# Design review: a minibinder against an Exophiala YCII-related protein

The binder covered one face of a helix on the target, a YCII-related domain-containing protein from Exophiala, and reached onto the neighbouring strands. This surface presented nonpolar side chains bordered by charged ones, along with exposed backbone. All structures and binding outcomes described here were computed, not measured.

Target sequence: MPRYIYLLHANDESESDITPTHEKTEILTKMLEYNKALSEAGLFFFADGFRSSNEGARVIFSDSKTTNVQNGPFDREGLIRGFWVVRAKDLDEAVAWAKKVPVEDTVIEVRRLGEIEDFQDAMTEDLKRQFEGVGAKAAENAKAA

Starting binder, 79 residues: SMTPKEIFKKFKKLLLENFEIALKQNPDDEELRAAYEEAKEVIARNDANDDDDDDEEVAETLIRLLRPLRRAIGFPIFL

A model of the two together, with the target as the first chain:
Amino acid sequence: MPRYIYLLHANDESESDITPTHEKTEILTKMLEYNKALSEAGLFFFADGFRSSNEGARVIFSDSKTTNVQNGPFDREGLIRGFWVVRAKDLDEAVAWAKKVPVEDTVIEVRRLGEIEDFQDAMTEDLKRQFEGVGAKAAENAKAA
Amino acid sequence: SMTPKEIFKKFKKLLLENFEIALKQNPDDEELRAAYEEAKEVIARNDANDDDDDDEEVAETLIRLLRPLRRAIGFPIFL
């Protein structure tokens, strides 16, 4: 089953570092409910969230072979603050579930993850078997009760 | 709209359900299991007490117990 990433874009509130306990509980409750629904549908794989971009940096590689470091915070446009990785049959199903994410005034960017099969021209049989072993282990772990 | 008490009740329920999901995916994670057992004890004591004067302290305790859960299945929003 194909894998998709939901990239949650930052908004003005997500770059704030002050959140009272009752608001944290409300946010967590909405996210726990969404994650449960994905998991019960057999679609959830992994998710995480980022700290504020003021704790981050960009490493910029230039044509002159120069590497520069730009410390945060970063402008909000296109800035990512979290993600889900899910399984879905196709993009339409992935988008249908992304519409249910409990967020406001932001963007969920839905992208399909690359798969090892995309590199078949460069793969040896030994490498394919090694990657298949890792996938089987992950699937076995997901099925364990 | 839900009251703070109703939100907290829903939070406790969903937290335990998510721990159970994460443990099915990570059955050998001892830290996750210990956090789940502690969360169950904390919630059971809080539920047995009709007095809600410690709900905020309990919520803060449960939020701290999220660390192993977040490591196992993650949350896309940082708090």

The binder's first and third helices lay against the target helix around L28 and L32, and its C-terminal loop extended over the strands. Each design added substitutions to the best design so far and was compared with it.

## Design 1

K10H/E56S/F78Y was predicted to impair binding. In the first helix, H10 still met target T29 but lost lysine's salt bridge to E33, as expected of a shorter, mostly neutral side chain. In the third helix, S56 only grazed target T21, while loop residue Y78 lost phenylalanine's contacts with target F50 and R51. The starting design was retained.

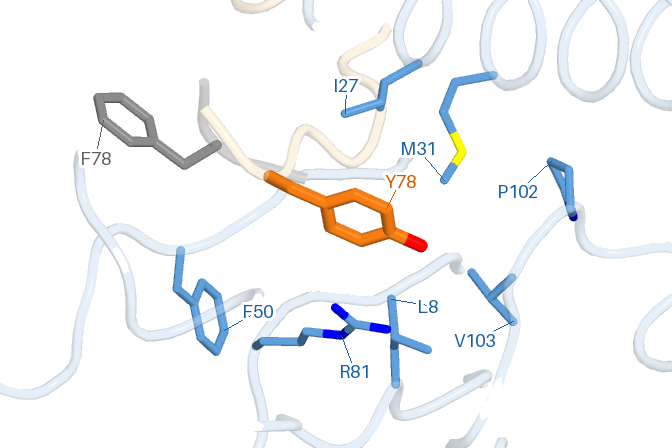
Binder F78Y, with the old side chain in gray, the new one in orange, and target residues including I27, M31 and F50 in blue. Each close-up shows one of several predicted models, with close polar atoms joined by dashes; the description keeps to bonds found in a majority of the models.

## Design 2

L14I/I73M/L79F was predicted to improve binding and was carried forward. In the first helix, I14 kept leucine's contacts with target L32 and E33 and added T29 and K36. At the end of the third helix, M73 stayed against target F44 and gained a backbone hydrogen bond to A47. The terminal F79 added target T19 to K24, I27 and L28. Broader nonpolar coverage probably helped, though no single substitution could be credited.

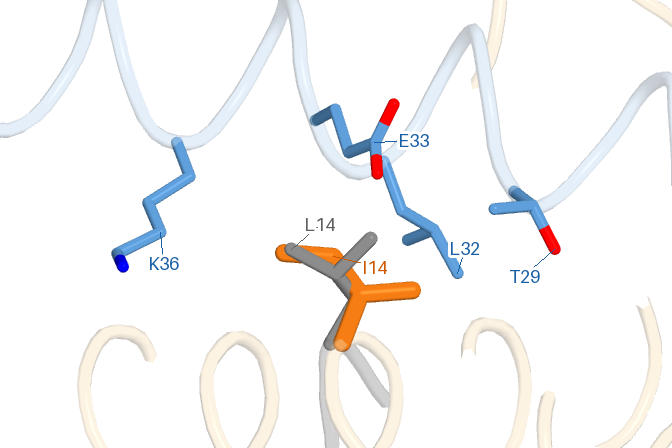
Binder L14I beside target T29, L32, E33 and K36.

## Design 3

With E17D/I43V/I77F, predicted binding was essentially unchanged, and the substitutions were not kept. The shorter D17 preserved the first helix's salt bridge to target K36, and position 43 in the second helix remained off the interface. Loop residue F77 kept target I27 but exchanged M31 for R81, while binder G74 lost its hydrogen bond to target N35.

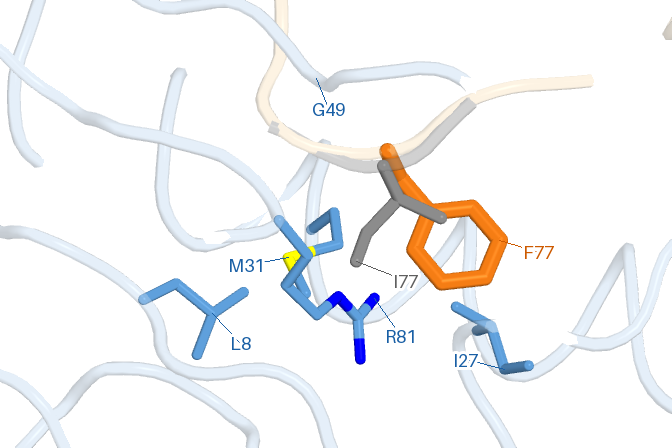
Binder I77F near target I27, M31 and R81.

## Design 4

L66M/R70K/I77A was expected to be a stronger binder and became the best design so far. In the third helix, flexible M66 reached target L32 as well as L28. K70 kept the salt bridge to target D48 without arginine's hydrogen bond to G49, and A77 gave up target I27 and M31. Better packing by methionine may have outweighed those losses.

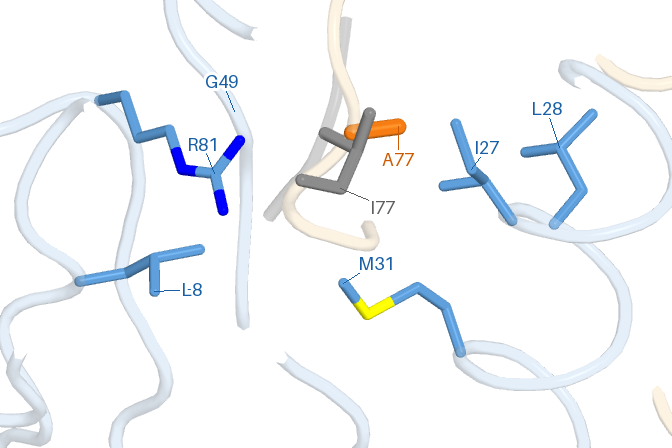
Binder I77A near target I27, L28, M31 and G49.

## Design 5

Predicted binding was reduced by E56D/M73P/A77F. P73 lost methionine's contact with target F44 and the backbone hydrogen bond to A47, plausibly because proline constrained the end of the helix. D56 still met target T21, and F77, despite its bulk, made only glancing contacts, as alanine had.

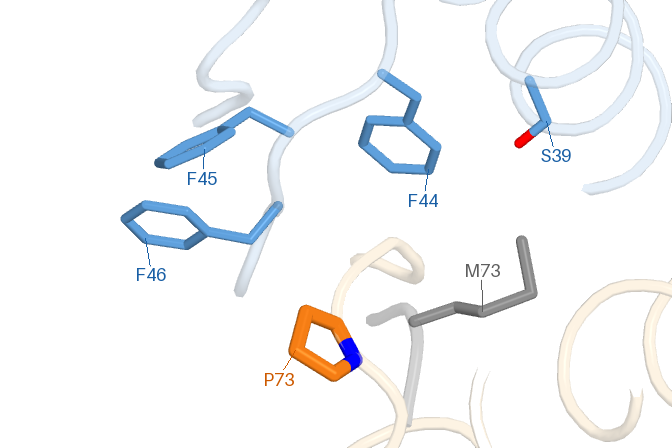
Binder M73P near target F44, F45 and F46.

## Design 6

K10Y/I63D/P76H was predicted to impair binding severely. The binder could not be placed reliably, so only the old contacts offered clues. The substitutions removed the charge that paired with target E33, put a carboxylate where isoleucine had covered target K24 and L28, and replaced the proline seated against target A47, D48, G82 and W84.

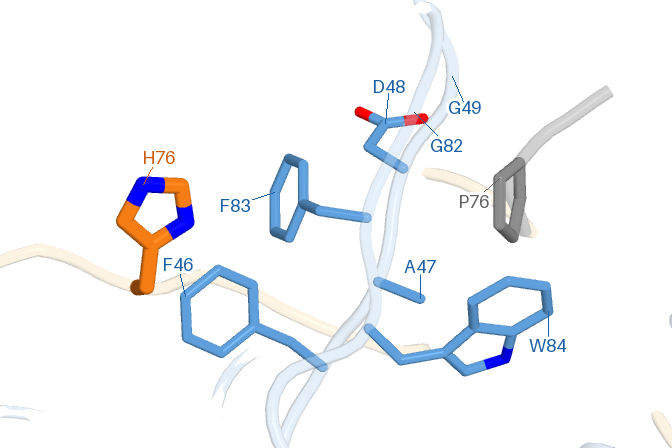
Binder P76H, overlaid on the earlier design's pose, near target A47, D48, G82 and W84.

## Design 7

I14L/M66L/K70R, which restored three starting residues, was expected to be a weaker binder. L14 lost target K36, and L66 lost target L32. R70 regained its hydrogen bond to target G49, while binder G74 lost its own to target N35. This suggested that the wider reach of I14 and M66 mattered more than arginine's extra bond.

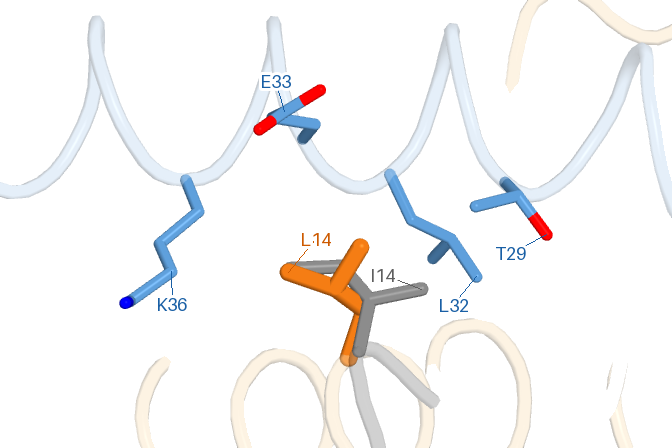
Binder I14L beside target T29, L32, E33 and K36.

## Design 8

I21L/E56D/P76S reduced predicted binding. In the first helix, L21 kept target K36 but lost S39, while D56 stayed on target T21. S76 traded proline's packing against the strands for hydrogen bonds to target D48, which lost its salt bridge with binder K70. The new polar contacts apparently did not repay these losses.

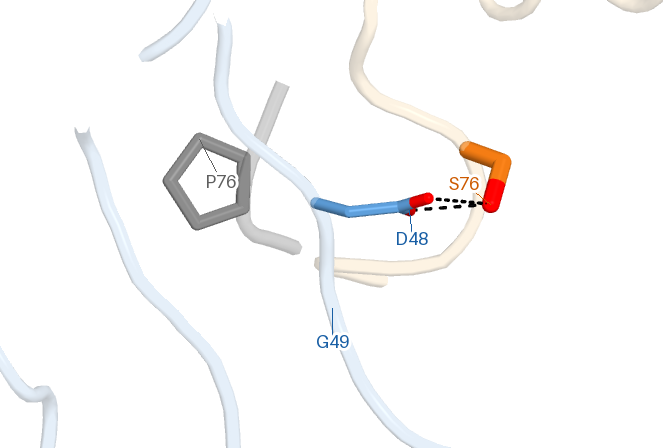
Binder P76S near target D48 and G49, with the old binder overlaid on the new pose.

## Design 9

F11D/A59Y/M73L was expected to be a far weaker binder, and its placement was uncertain. F11 in the first helix had covered target T25 and L28, where burying aspartate would probably be costly. Tyrosine may also have crowded target T21 and T25, which A59 had only brushed, and leucine replaced the methionine on target F44.

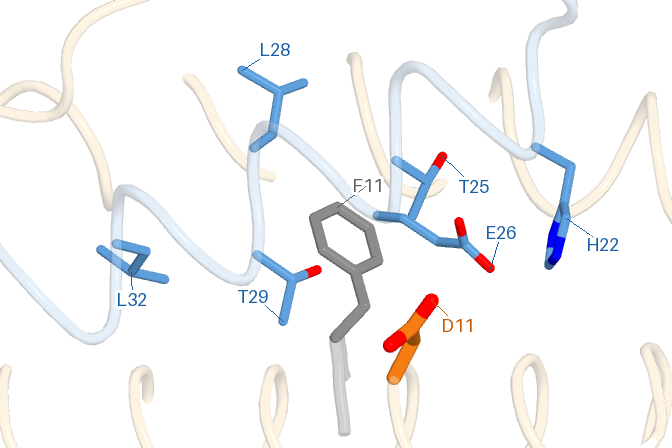
Binder F11D near target T25, L28 and L32.

## Design 10

Predicted binding was greatly reduced with E60T/I63V/P76Y. In the third helix, T60 lost glutamate's hydrogen bond to target T21, and the smaller V63 lost target K24 and scarcely reached L28. Y76 no longer met target G82 or W84. Shorter helix side chains and a bulkier loop residue seemed to loosen both regions together.

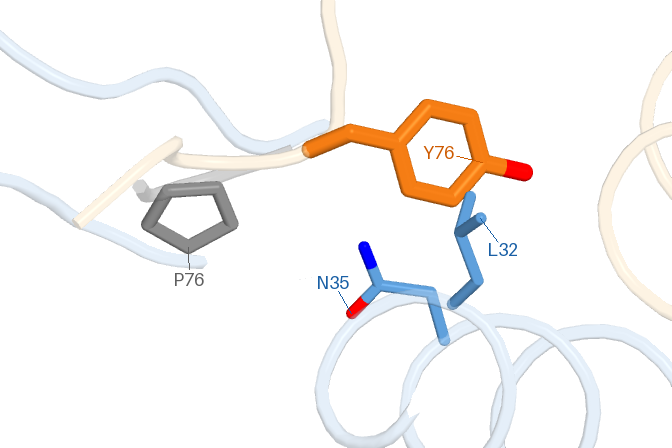
Binder P76Y near target L32 and N35, with the old binder overlaid on the new pose.

## Design 11

I7T/F11V/F75S was predicted to impair binding greatly, leaving no dependable model of the complex. Binder I7 had rested on target E26, and both F11 and loop residue F75 on target L28. All three replacements were smaller and two were polar, which probably stripped hydrophobic cover from the target helix.

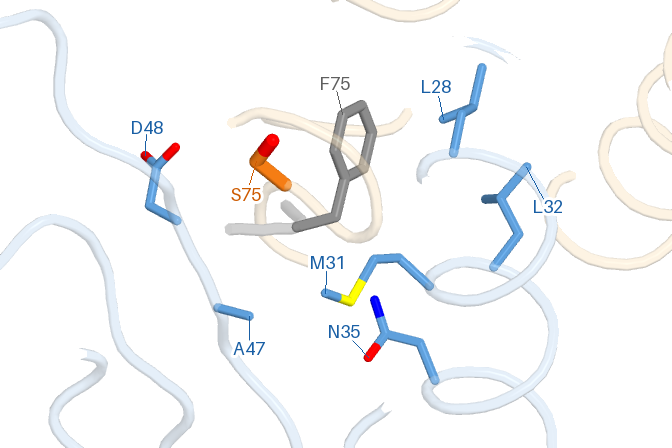
Binder F75S near target L28, M31 and L32.

## Design 12

I14M/E60R/G74A sharply reduced predicted binding. M14 lost target T29, and R60 reversed the charge and gave up the hydrogen bond to target T21. Loop residue A74 gained target F46 and a backbone bond to A47, but binder M73 lost its own bond there and F75 left target L28. The added methyl group may have rearranged the loop.

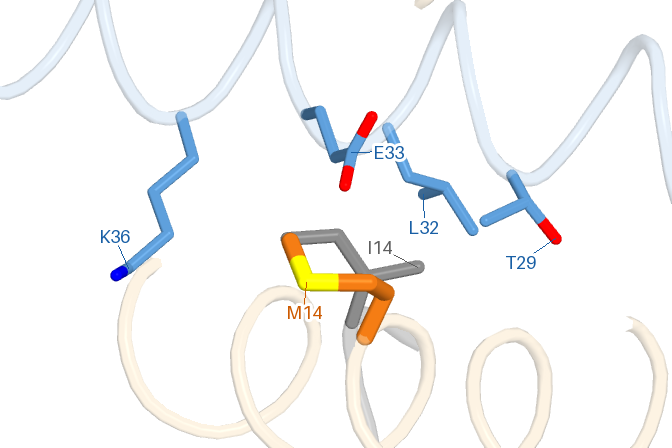
Binder I14M beside target T29, L32, E33 and K36.

## Design 13

Predicted binding was improved by Q25R/E60D/P78 substitution F78P together, and all three changes were carried forward. In the first helix, where Q25 had made no lasting contact, the longer R25 lay against target F44 and hydrogen-bonded to the F45 backbone. D60 preserved the bond to target T21, and P78 brushed target F50 and R51, which F78 had ceased to contact. Arginine's reach was a plausible cause but was not tested alone.

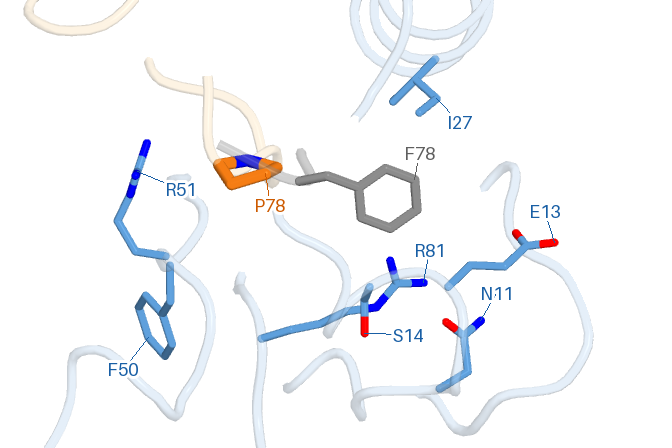
Binder F78P near target F50, R51 and R81.

## Design 14

K10N/I14N/P76R was expected to be a much weaker binder, and no reliable arrangement emerged. Asparagine could supply neither K10's charge opposite target E33 nor I14's nonpolar bulk against target L32. A long, charged arginine was also probably a poor match for proline's site by target G82 and W84.

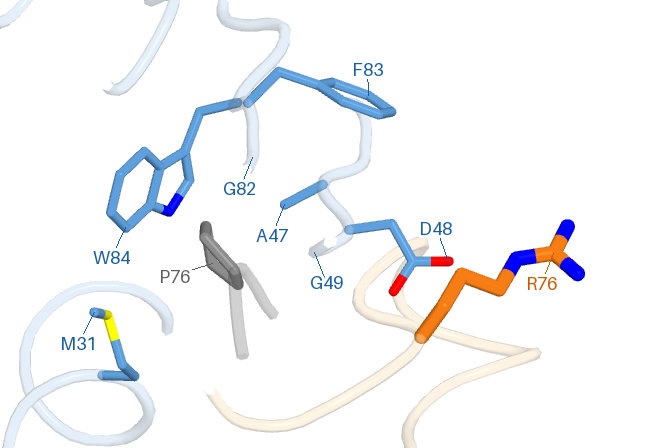
Binder P76R, overlaid on the earlier design's pose, near target D48, G82 and W84.

## Design 15

With F11Q/E56P/I63R, predicted binding was greatly reduced and the binder's position was unresolved. Binder F11 and I63 had both covered target L28, so polar replacements likely undermined that hydrophobic patch. Proline may also have disturbed the third helix near target T21.

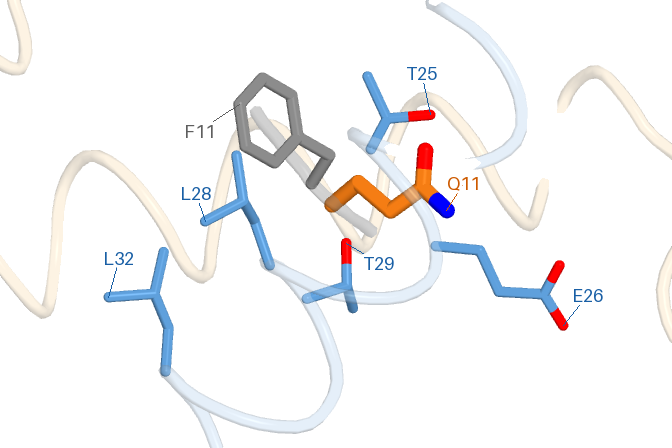
Binder F11Q, overlaid on the earlier design's pose, near target T25, L28 and L32.

## Design 16

P4D/I14N/I21L was predicted to impair binding. N14 kept target L32 and hydrogen-bonded to the T29 backbone, but lost isoleucine's contacts with E33 and K36. L21 retained target K36 and S39, and D4 grazed target H22 from a previously uninvolved position. Reduced packing at binder position 14 was the most apparent explanation.

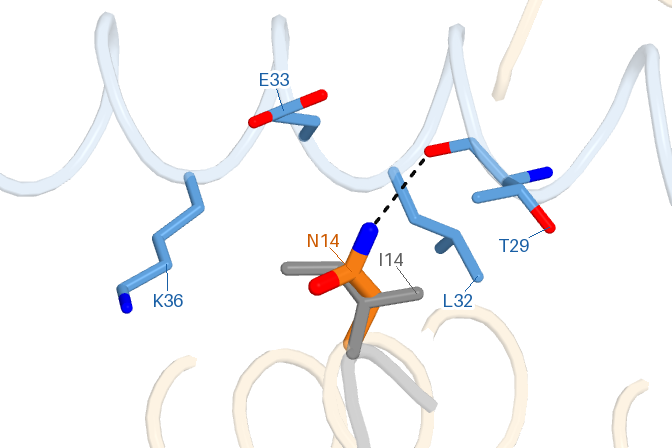
Binder I14N beside target T29, L32, E33 and K36.

## Design 17

M73E/P78R/F79V was expected to be a weaker binder. E73 preserved methionine's contacts, and R78 found new hydrogen bonds to the backbone of target S14 and S16. V79, however, kept only target L28, losing T19, K24 and I27. Removing the terminal ring may have cost more than those bonds returned.

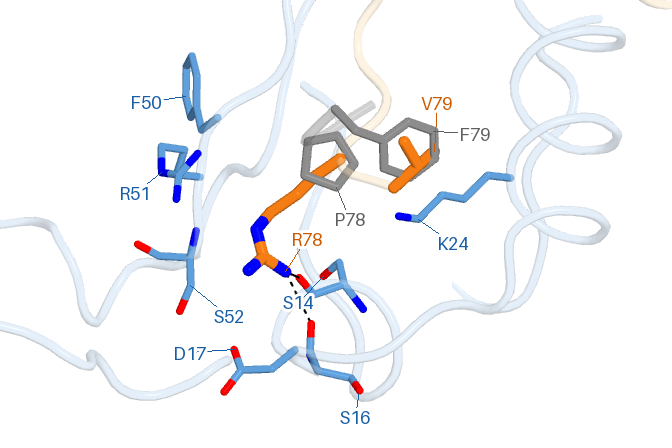
Binder F79V and P78R near target S14, S16 and K24, with the old binder overlaid on the new pose.

## Design 18

I21V/R25E/L69P was predicted to impair binding severely. V21 scarcely reached target K36 and S39, and E25 lost arginine's contacts with target F44 and F45. Binder L69 had only skimmed target L32, but proline there may have distorted the third helix: M66 left target L28, and binder R67 replaced K70 opposite target D48.

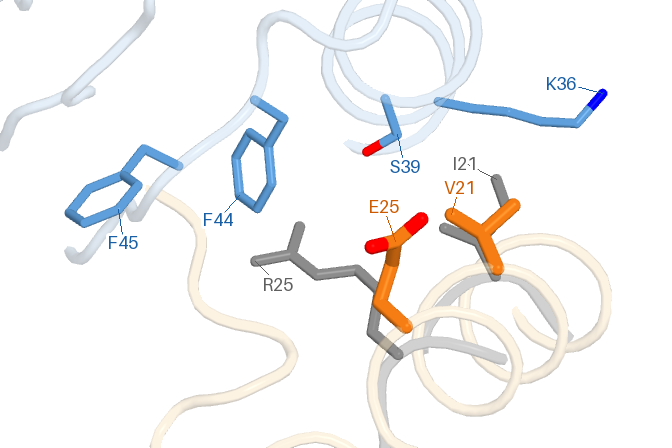
Binder I21V and R25E near target K36, S39, F44 and F45.

## The resulting binder

Design 13 was the best overall, with predicted binding greatly improved over the start. It combined L14I/I73M/L79F, L66M/R70K/I77A and Q25R/E60D/F78P.

Final sequence: SMTPKEIFKKFKKILLENFEIALKRNPDDEELRAAYEEAKEVIARNDANDDDDDDEEVADTLIRLMRPLKRAMGFPAPF

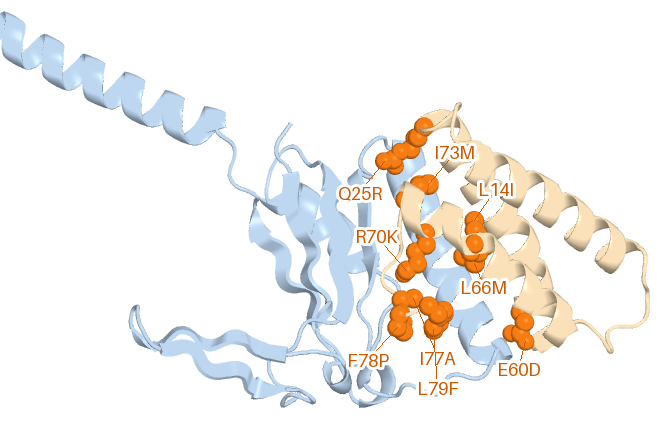
The final complex, with the target in pale blue, the binder in pale orange and side chains that differ from the start as orange spheres.

## What this target wants

Because substitutions came in groups, preferences at single positions remained inferences. The predictions favored hydrophobic cover over the target helix around L28 and L32, supplied by binder F11, I14, I63, M66, F75 and F79, with I21 alongside. On the strands, they favored compact P76 against target G82 and W84, and backbone hydrogen bonds from binder M73 and F75, with glycine between them.

At the rim, the favored design paired binder K10, E17 and K70 with target E33, K36 and D48, respectively. It also placed an acidic residue at binder position 60 by target T21, and R25 by target F44 and F45. Binder positions 77 and 78 did not need large side chains.

The predictions disfavored designs that shrank the hydrophobic residues or made them polar, replaced P76, or put proline in the third helix. New hydrogen bonds generally did not rescue predicted binding when packing was lost.